Researcher: The target is an MbtH-like domain-containing protein from Gammaproteobacteria.

Target sequence: MVVMAEELETRFVVVCNHEQQHALWPAFKPVPAGWQQVKSADSRENCLDYVNRSWTDIRPLSLQAL

Starting nanobody, numbered sequentially: QVKLEESGGGLVQAGRSLRLSCAASEHAFSDYRMGWFRQAPGKERESVAVISTSGSYTSYADSVKGRFTISRDNAKKTLYLQMNSLKPEDTAVYYCAAASVYALGDGSWGQGTQVTVSS

Co-folded model of the target and the binder:
């Protein structure tokens, strides 16, 4: 029973911009300007789950303003 | 760029139901987080319902919770909104929206479909 290192296939982080838009980003790539990492590297599924719970403002992306 | 086309809008009496559809032309439909939004005359566009890429997570505005159901069929590249127990205040143009969870800031809107609920 070996589930070890080969299952550490963390491929993504979650990034967020100042308008609170979220996205998955490859863990090995530098985070682009204007975005900030808000979740540590994890599986695609866990990162998507984070987005589902964290991006709760259901207004449109273009309408997320004060 | 995903292209979105809504259908199923129309005039309906209060208390009745309507089902909206949103067809997408993009082969990678399952990479998109989807939602329904609406805009009544003189009001800002507001979120109605959001669904995750797989459909396993849904979220609703309080004003529609329990009456509306968002769903998707990734094989048919189609998003749905089942609207039950319609009220005059649900009258609005309804928009389908998609946002890629991978391409930063990539999103698209449909052209909208009018829903009018008469008392």

All structures and binding effects here are computed, not measured.

The first candidate combines R33S and Y57A. The binder's Arg33, in CDR1, packs on target Trp55 and hydrogen-bonds to its backbone, while Tyr57, in CDR2, rests on target Asn52. Do these replacements loosen the hold?

Modeller: Yes, the predicted hold is reduced, and no reliable pose emerges. Shrinking both side chains probably removes useful contact surface. The starting design remains the incumbent.

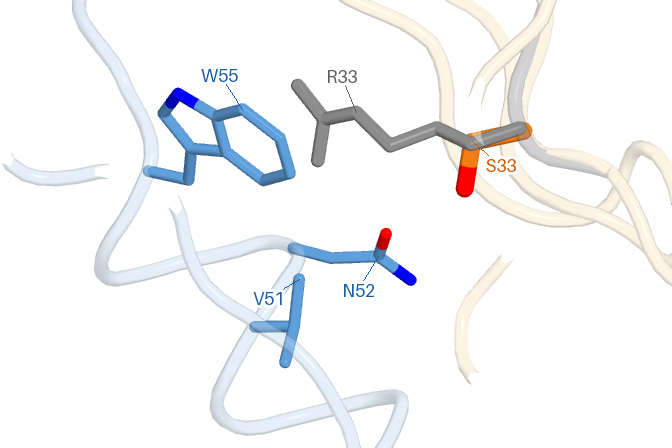
R33S overlaid on the earlier pose near target Val51, Asn52 and Trp55, with the old side chain gray, the new one orange and target residues blue. Each close-up shows one of several predicted models, with close polar atoms joined by dashes; the text follows the consensus of the predictions, so the two can differ.

Researcher: How does D31F with R33E fare? In CDR1, Asp31 grazes target Arg44, and Arg33 lies on target Trp55.

Modeller: It fares worse in the prediction, with no dependable pose, and is dropped. A carboxylate may suit the tryptophan's surroundings poorly, but either replacement could be responsible.

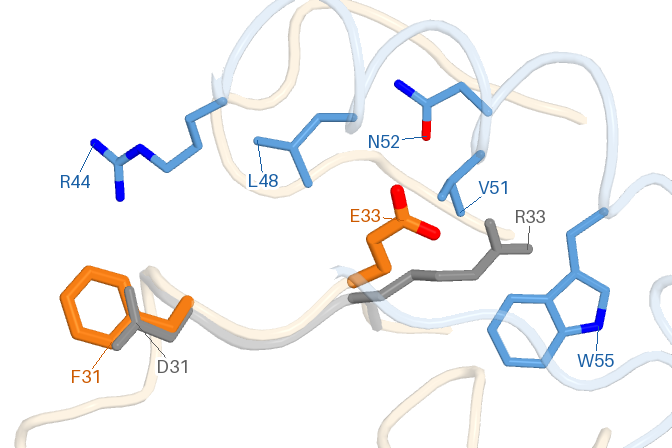
R33E and D31F overlaid on the earlier pose near target Arg44 and Trp55.

Researcher: Val101, in CDR3, makes a backbone-to-backbone hydrogen bond with target Leu24 and packs on target Leu48. Does V101I improve binding?

Modeller: No, predicted binding is on a par, so valine stays. Isoleucine keeps both contacts, and its extra carbon apparently adds little.

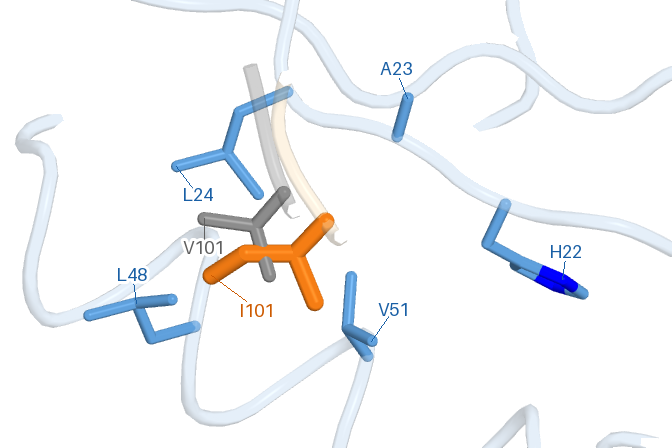
V101I near target Leu24 and Leu48.

Researcher: Would the binder bind better or worse after V101F, at that same site between target Leu24 and Leu48?

Modeller: Worse, by prediction, and the pose becomes uncertain. The site seems to accept a branched aliphatic side chain but lack room for a ring, so valine remains.

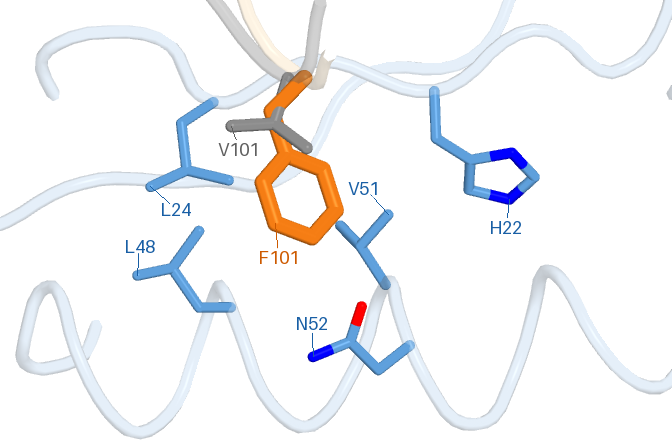
V101F near target Leu24, Leu48 and Val51.

Researcher: Thr53, in CDR2, has no stable contact. Tyr102, in CDR3, packs on target Phe12, Leu24 and Arg44 and hydrogen-bonds to that arginine. Is binding worse or better with T53F and Y102S?

Modeller: Worse, as modelled, without a trustworthy pose. Added bulk at 53 or the lost ring at 102 could explain it. Neither is kept.

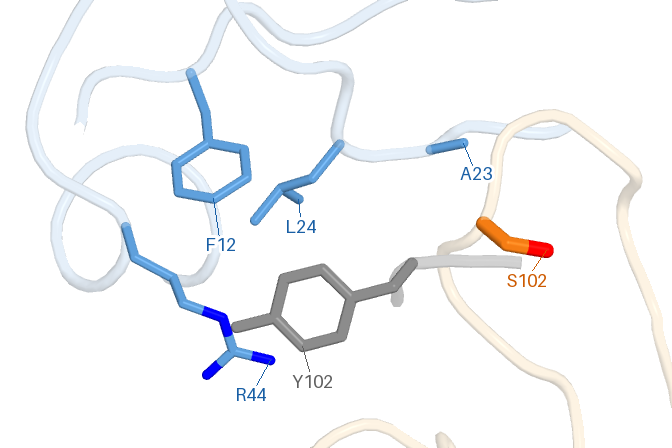
Y102S near target Phe12, Leu24 and Arg44.

Researcher: Give me a call on Y57R with Y102D: keep, cut or indifferent? The first tyrosine covers target Asn52, the second target Phe12, Leu24 and Arg44.

Modeller: Cut; predicted binding worsens and the placement is unclear. Although aspartate could in principle pair with target Arg44, charges may be poor substitutes for these packing rings.

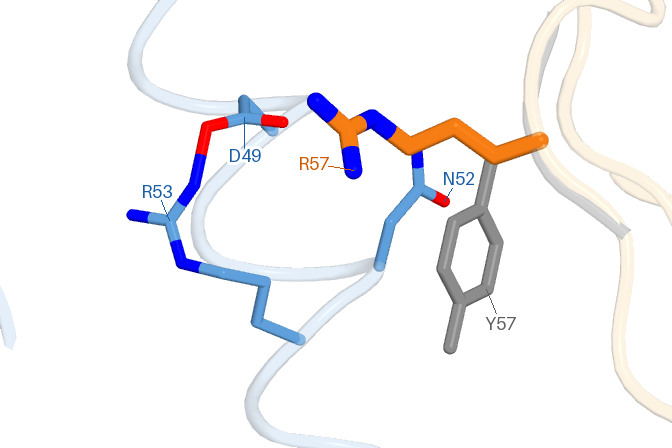
Y57R overlaid on the earlier pose near target Asp49, Asn52 and Arg53.

Researcher: Does Y102R with G105P weaken the hold? Both are in CDR3, where Tyr102 bonds to target Arg44 and Gly105 brushes target Trp35.

Modeller: Yes, the computed hold weakens, with no convincing pose, so both go. The new arginine might repel target Arg44, and proline might constrain the loop.

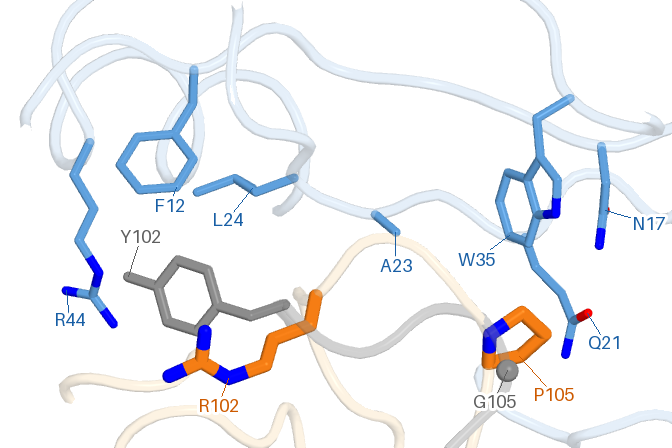
Y102R and G105P near target Leu24, Trp35 and Arg44.

Researcher: How does T53I compare with the incumbent, whose Thr53 makes no lasting contact?

Modeller: About equally in the prediction. Isoleucine reaches target Leu48, a reasonable hydrophobic match, but the contact brings no clear benefit. Threonine stays.

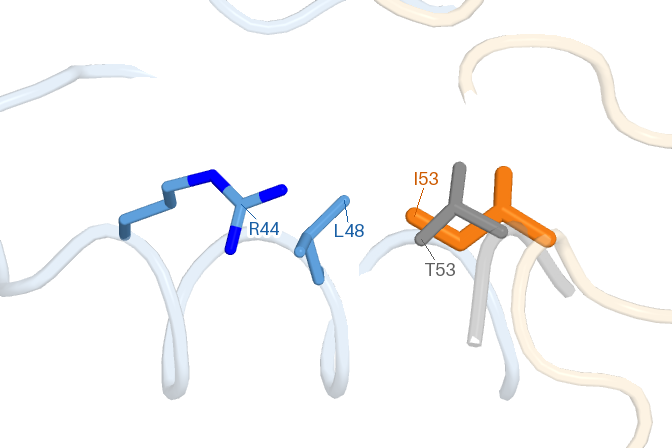
T53I near target Arg44 and Leu48.

Researcher: Does R33L with Y102S improve binding? They replace the arginine on target Trp55 and the tyrosine on target Phe12, Leu24 and Arg44.

Modeller: No, modelled binding is level, so the incumbent stands. Leu33 packs on target Trp55 and Ile58, and Ser102 still hydrogen-bonds to target Arg44. The binder's Asp31 gains a salt bridge with that arginine, while its Ser52 and Thr53 engage target Asn52. These gains may offset the missing ring.

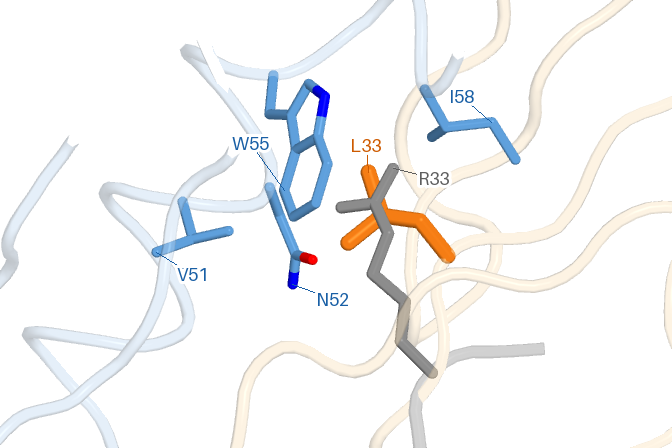
R33L near target Val51, Trp55 and Ile58.

Researcher: Would binding be better or worse after R33L alone, replacing the arginine that bonds to target Trp55?

Modeller: Neither; it is expected to be similar and is not adopted. Leucine only skims target Asn52 and Trp55, while the binder's Tyr57 gains packing on target Asp49. The arginine's hydrogen bond looks dispensable.

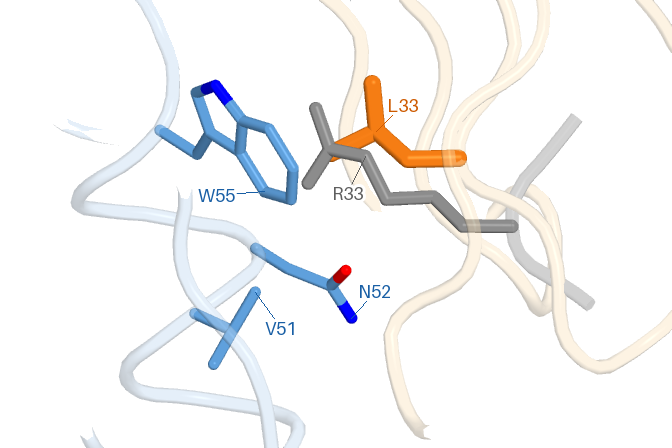
R33L near target Val51, Asn52 and Trp55.

Researcher: In CDR2, Val50 packs on target Ile58 and Tyr57 on target Asn52. Is binding worse or better with V50I and Y57W?

Modeller: Neither; the prediction is essentially unchanged. Each larger side chain keeps the same partner, suggesting that extra size is tolerated without helping. The incumbent stays.

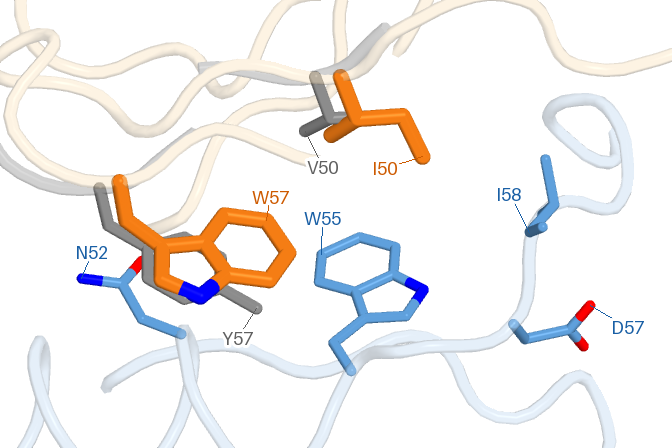
V50I and Y57W near target Asn52 and Ile58.

Researcher: What is your call on Y102E with L104W? Tyr102 sits against target Phe12, Leu24 and Arg44, and Leu104, also in CDR3, against target Trp25, Pro32 and Trp35.

Modeller: Cut; computed binding worsens and no credible pose appears. Tryptophan may overfill the leucine's niche, or glutamate may sit badly beside hydrophobic residues.

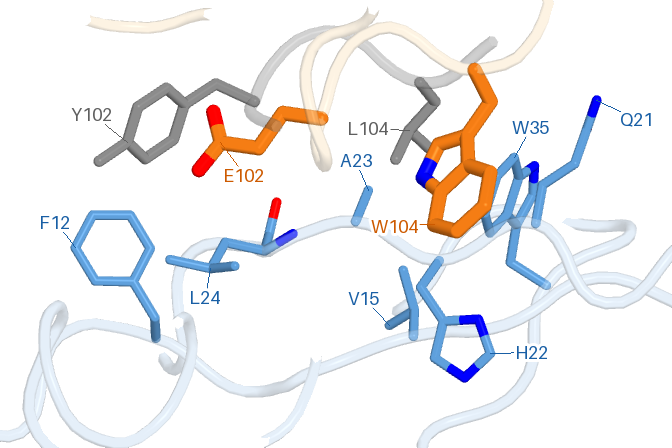
L104W and Y102E overlaid on the earlier pose near target Phe12, Leu24 and Trp35.

Researcher: Does Y102R with G105R reduce the hold? The tyrosine bonds to target Arg44, and the glycine lightly touches target Trp35.

Modeller: Yes, the predicted hold drops and the pose is unresolved, so neither stays. Both candidates carrying Arg102 lose ground, consistent with repulsion from target Arg44, though neither tests it alone.

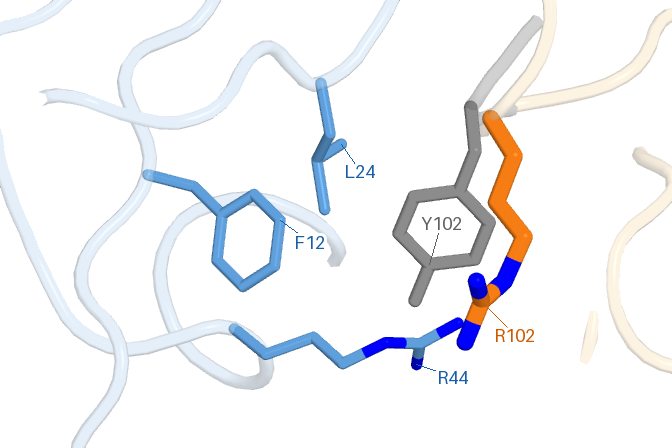
Y102R near target Phe12, Leu24 and Arg44.

Researcher: How does R33I fare, in place of the arginine that packs on and bonds to target Trp55?

Modeller: Far better in the prediction, and it becomes the incumbent. Ile33 packs on target Val51, Trp55 and Ile58. The binder's Ser52 now packs on target Asn52, its Thr53 hydrogen-bonds to that asparagine, and its Val101 reaches target Val51. Since leucine gives no gain, greasiness alone cannot explain this. Isoleucine's branching close to the backbone probably fits the patch better.

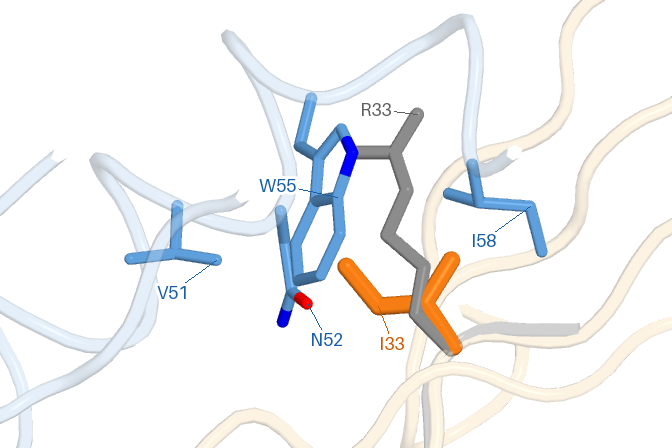
R33I near target Val51, Trp55 and Ile58, with the old binder laid onto the new pose.

Researcher: Does A98T with S108L improve on that? In CDR3, Ala98 grazes target Ile58 and Pro60, and Ser108 grazes target Pro60 and Leu63.

Modeller: No, predicted binding declines sharply, leaving no reliable pose. The larger side chains may crowd the area around target Pro60 or reshape the loop. Both are discarded.

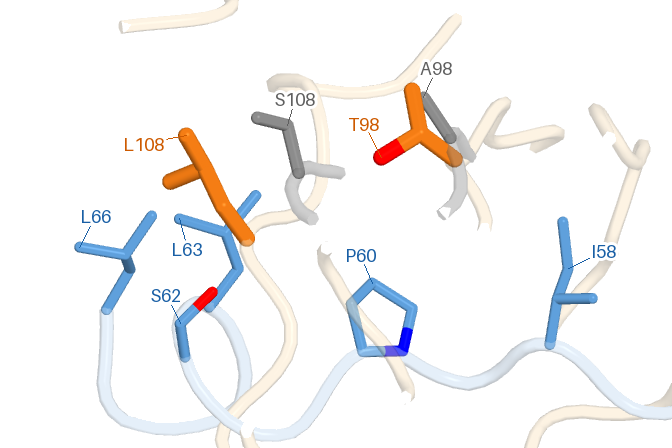
S108L and A98T overlaid on the earlier pose near target Ile58, Pro60 and Leu63.

Researcher: Would binding be better or worse after A97V and S100L? In CDR3, Ala97 just touches target Ile58, and Ser100 brushes target His22 and Trp55.

Modeller: Much worse, as modelled, so both go. Neither new residue makes a steady contact. The binder's Ile33 and Ala99 lose target Ile58, and its Val101 loses target Val51. A salt bridge from Asp31 to target Arg44 and packing of Tyr102 on target Phe12 do not compensate. The added bulk probably displaces the hydrophobic cluster.

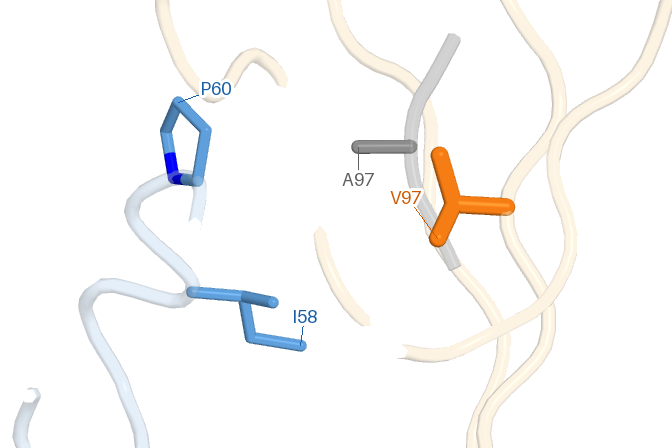
A97V near target Ile58 and Pro60.

Researcher: Val50 now only skims target Trp55, Thr56 and Ile58, and Gly105 skims target Gln21, Trp35 and Ser62. Is binding worse or better with V50N and G105P?

Modeller: Neither; the prediction is about level, so the incumbent remains. Asn50 hydrogen-bonds to the backbone of target Thr56 and Ile58, and Pro105 packs on target Gln21 and Trp35. The binder's Arg45, Ser47 and Ser59 add hydrogen bonds to target Arg59, Asp57 and Thr56, respectively. These contacts don't explain the flat result.

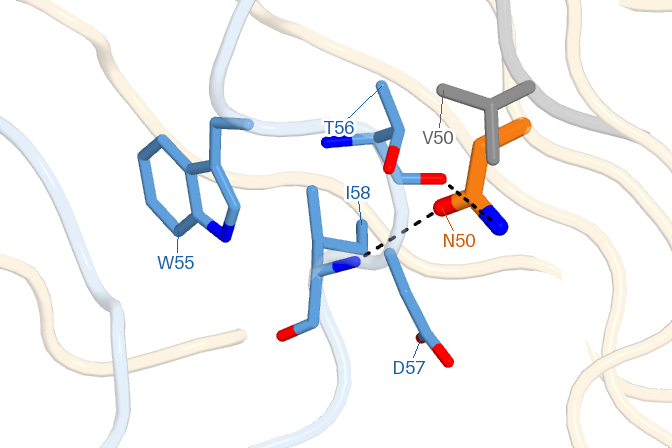
V50N near target Thr56, Asp57 and Ile58.

Researcher: Keep, cut or indifferent for V50N with S56R? Val50 skims the target's stretch from Trp55 to Ile58, while Ser56, also in CDR2, has no steady partner.

Modeller: Keep; predicted binding improves, making this the incumbent. Asn50 packs on target Thr56 and Asp57 and bonds to the backbone of target Ile58. The binder's Ser47 and Ser59 again bond to this loop, though its Trp109 loses target Leu63. Arg56 only brushes target Asp49. An amide suits exposed backbone, and the opposite charges may attract, but neither replacement can take sole credit.

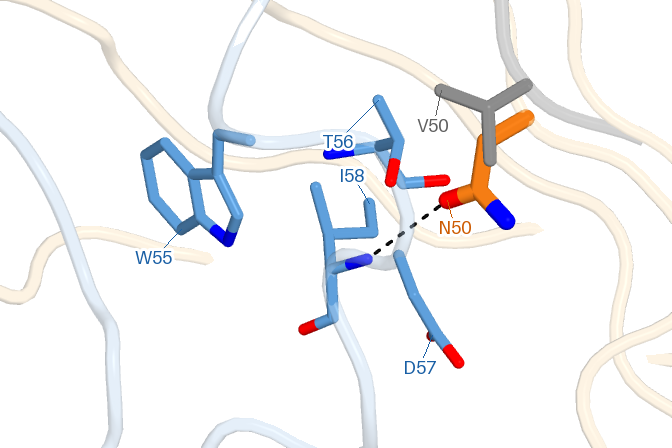
V50N near target Trp55, Thr56, Asp57 and Ile58.

Researcher: Does S54N in CDR2 with D106E in CDR3 reduce the hold? Neither original residue contacts the target consistently.

Modeller: No, the predicted hold becomes firmer, and both are carried forward. Asn54 merely grazes target Asn52 and Glu106 has no steady partner, so the contacts leave the gain unexplained.

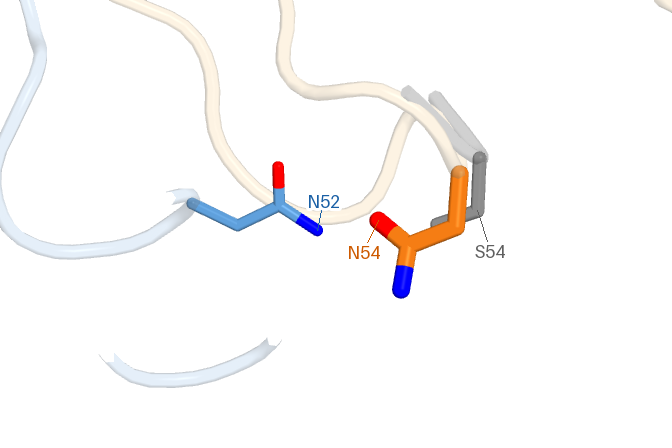
S54N near target Asn52.

Researcher: Which design comes out best overall?

Modeller: That last one, carrying R33I, V50N, S54N, S56R and D106E. It is predicted to bind far better than the start, with a confidently modelled interface.

Final sequence: QVKLEESGGGLVQAGRSLRLSCAASEHAFSDYIMGWFRQAPGKERESVANISTNGRYTSYADSVKGRFTISRDNAKKTLYLQMNSLKPEDTAVYYCAAASVYALGEGSWGQGTQVTVSS

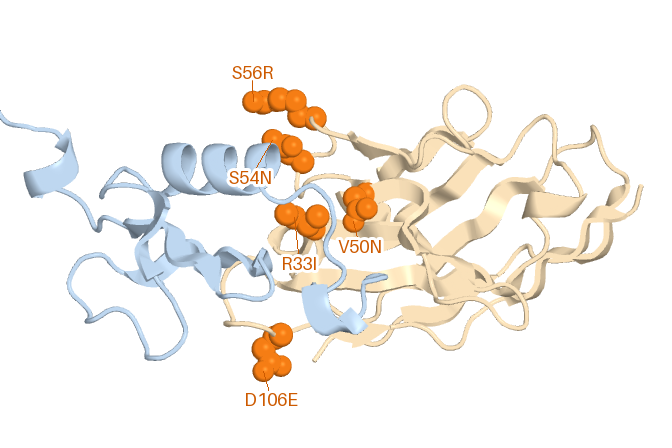
The final complex, with the target pale blue, the binder pale orange and the changed side chains as orange spheres.

Researcher: What does this target want from a binder?

Modeller: The predictions favor a closely fitted hydrophobic center, with isoleucine at binder position 33 and Ala99 against target Trp55 and Ile58, and framework Phe37 on target Ile58 and Arg59. In CDR3, they favor valine or isoleucine at 101, backbone-bonded to target Leu24, and retain Leu104 among target Trp25, Pro32 and Trp35. Position 102 hydrogen-bonds to target Arg44, through tyrosine or, in one combination, serine.

Around that center, the favored design is polar. Its Asn50, Ser59 and Arg45 bond to the target loop from Thr56 to Arg59, and its Ser52, Thr53 and aromatic Tyr57 gather around target Asn52.

The clearest thing to avoid is phenylalanine at 101. On the weaker evidence of paired replacements, the predictions also discourage charge at 102, serine or glutamate at 33, and extra bulk at 97, 98, 100, 104 or 108.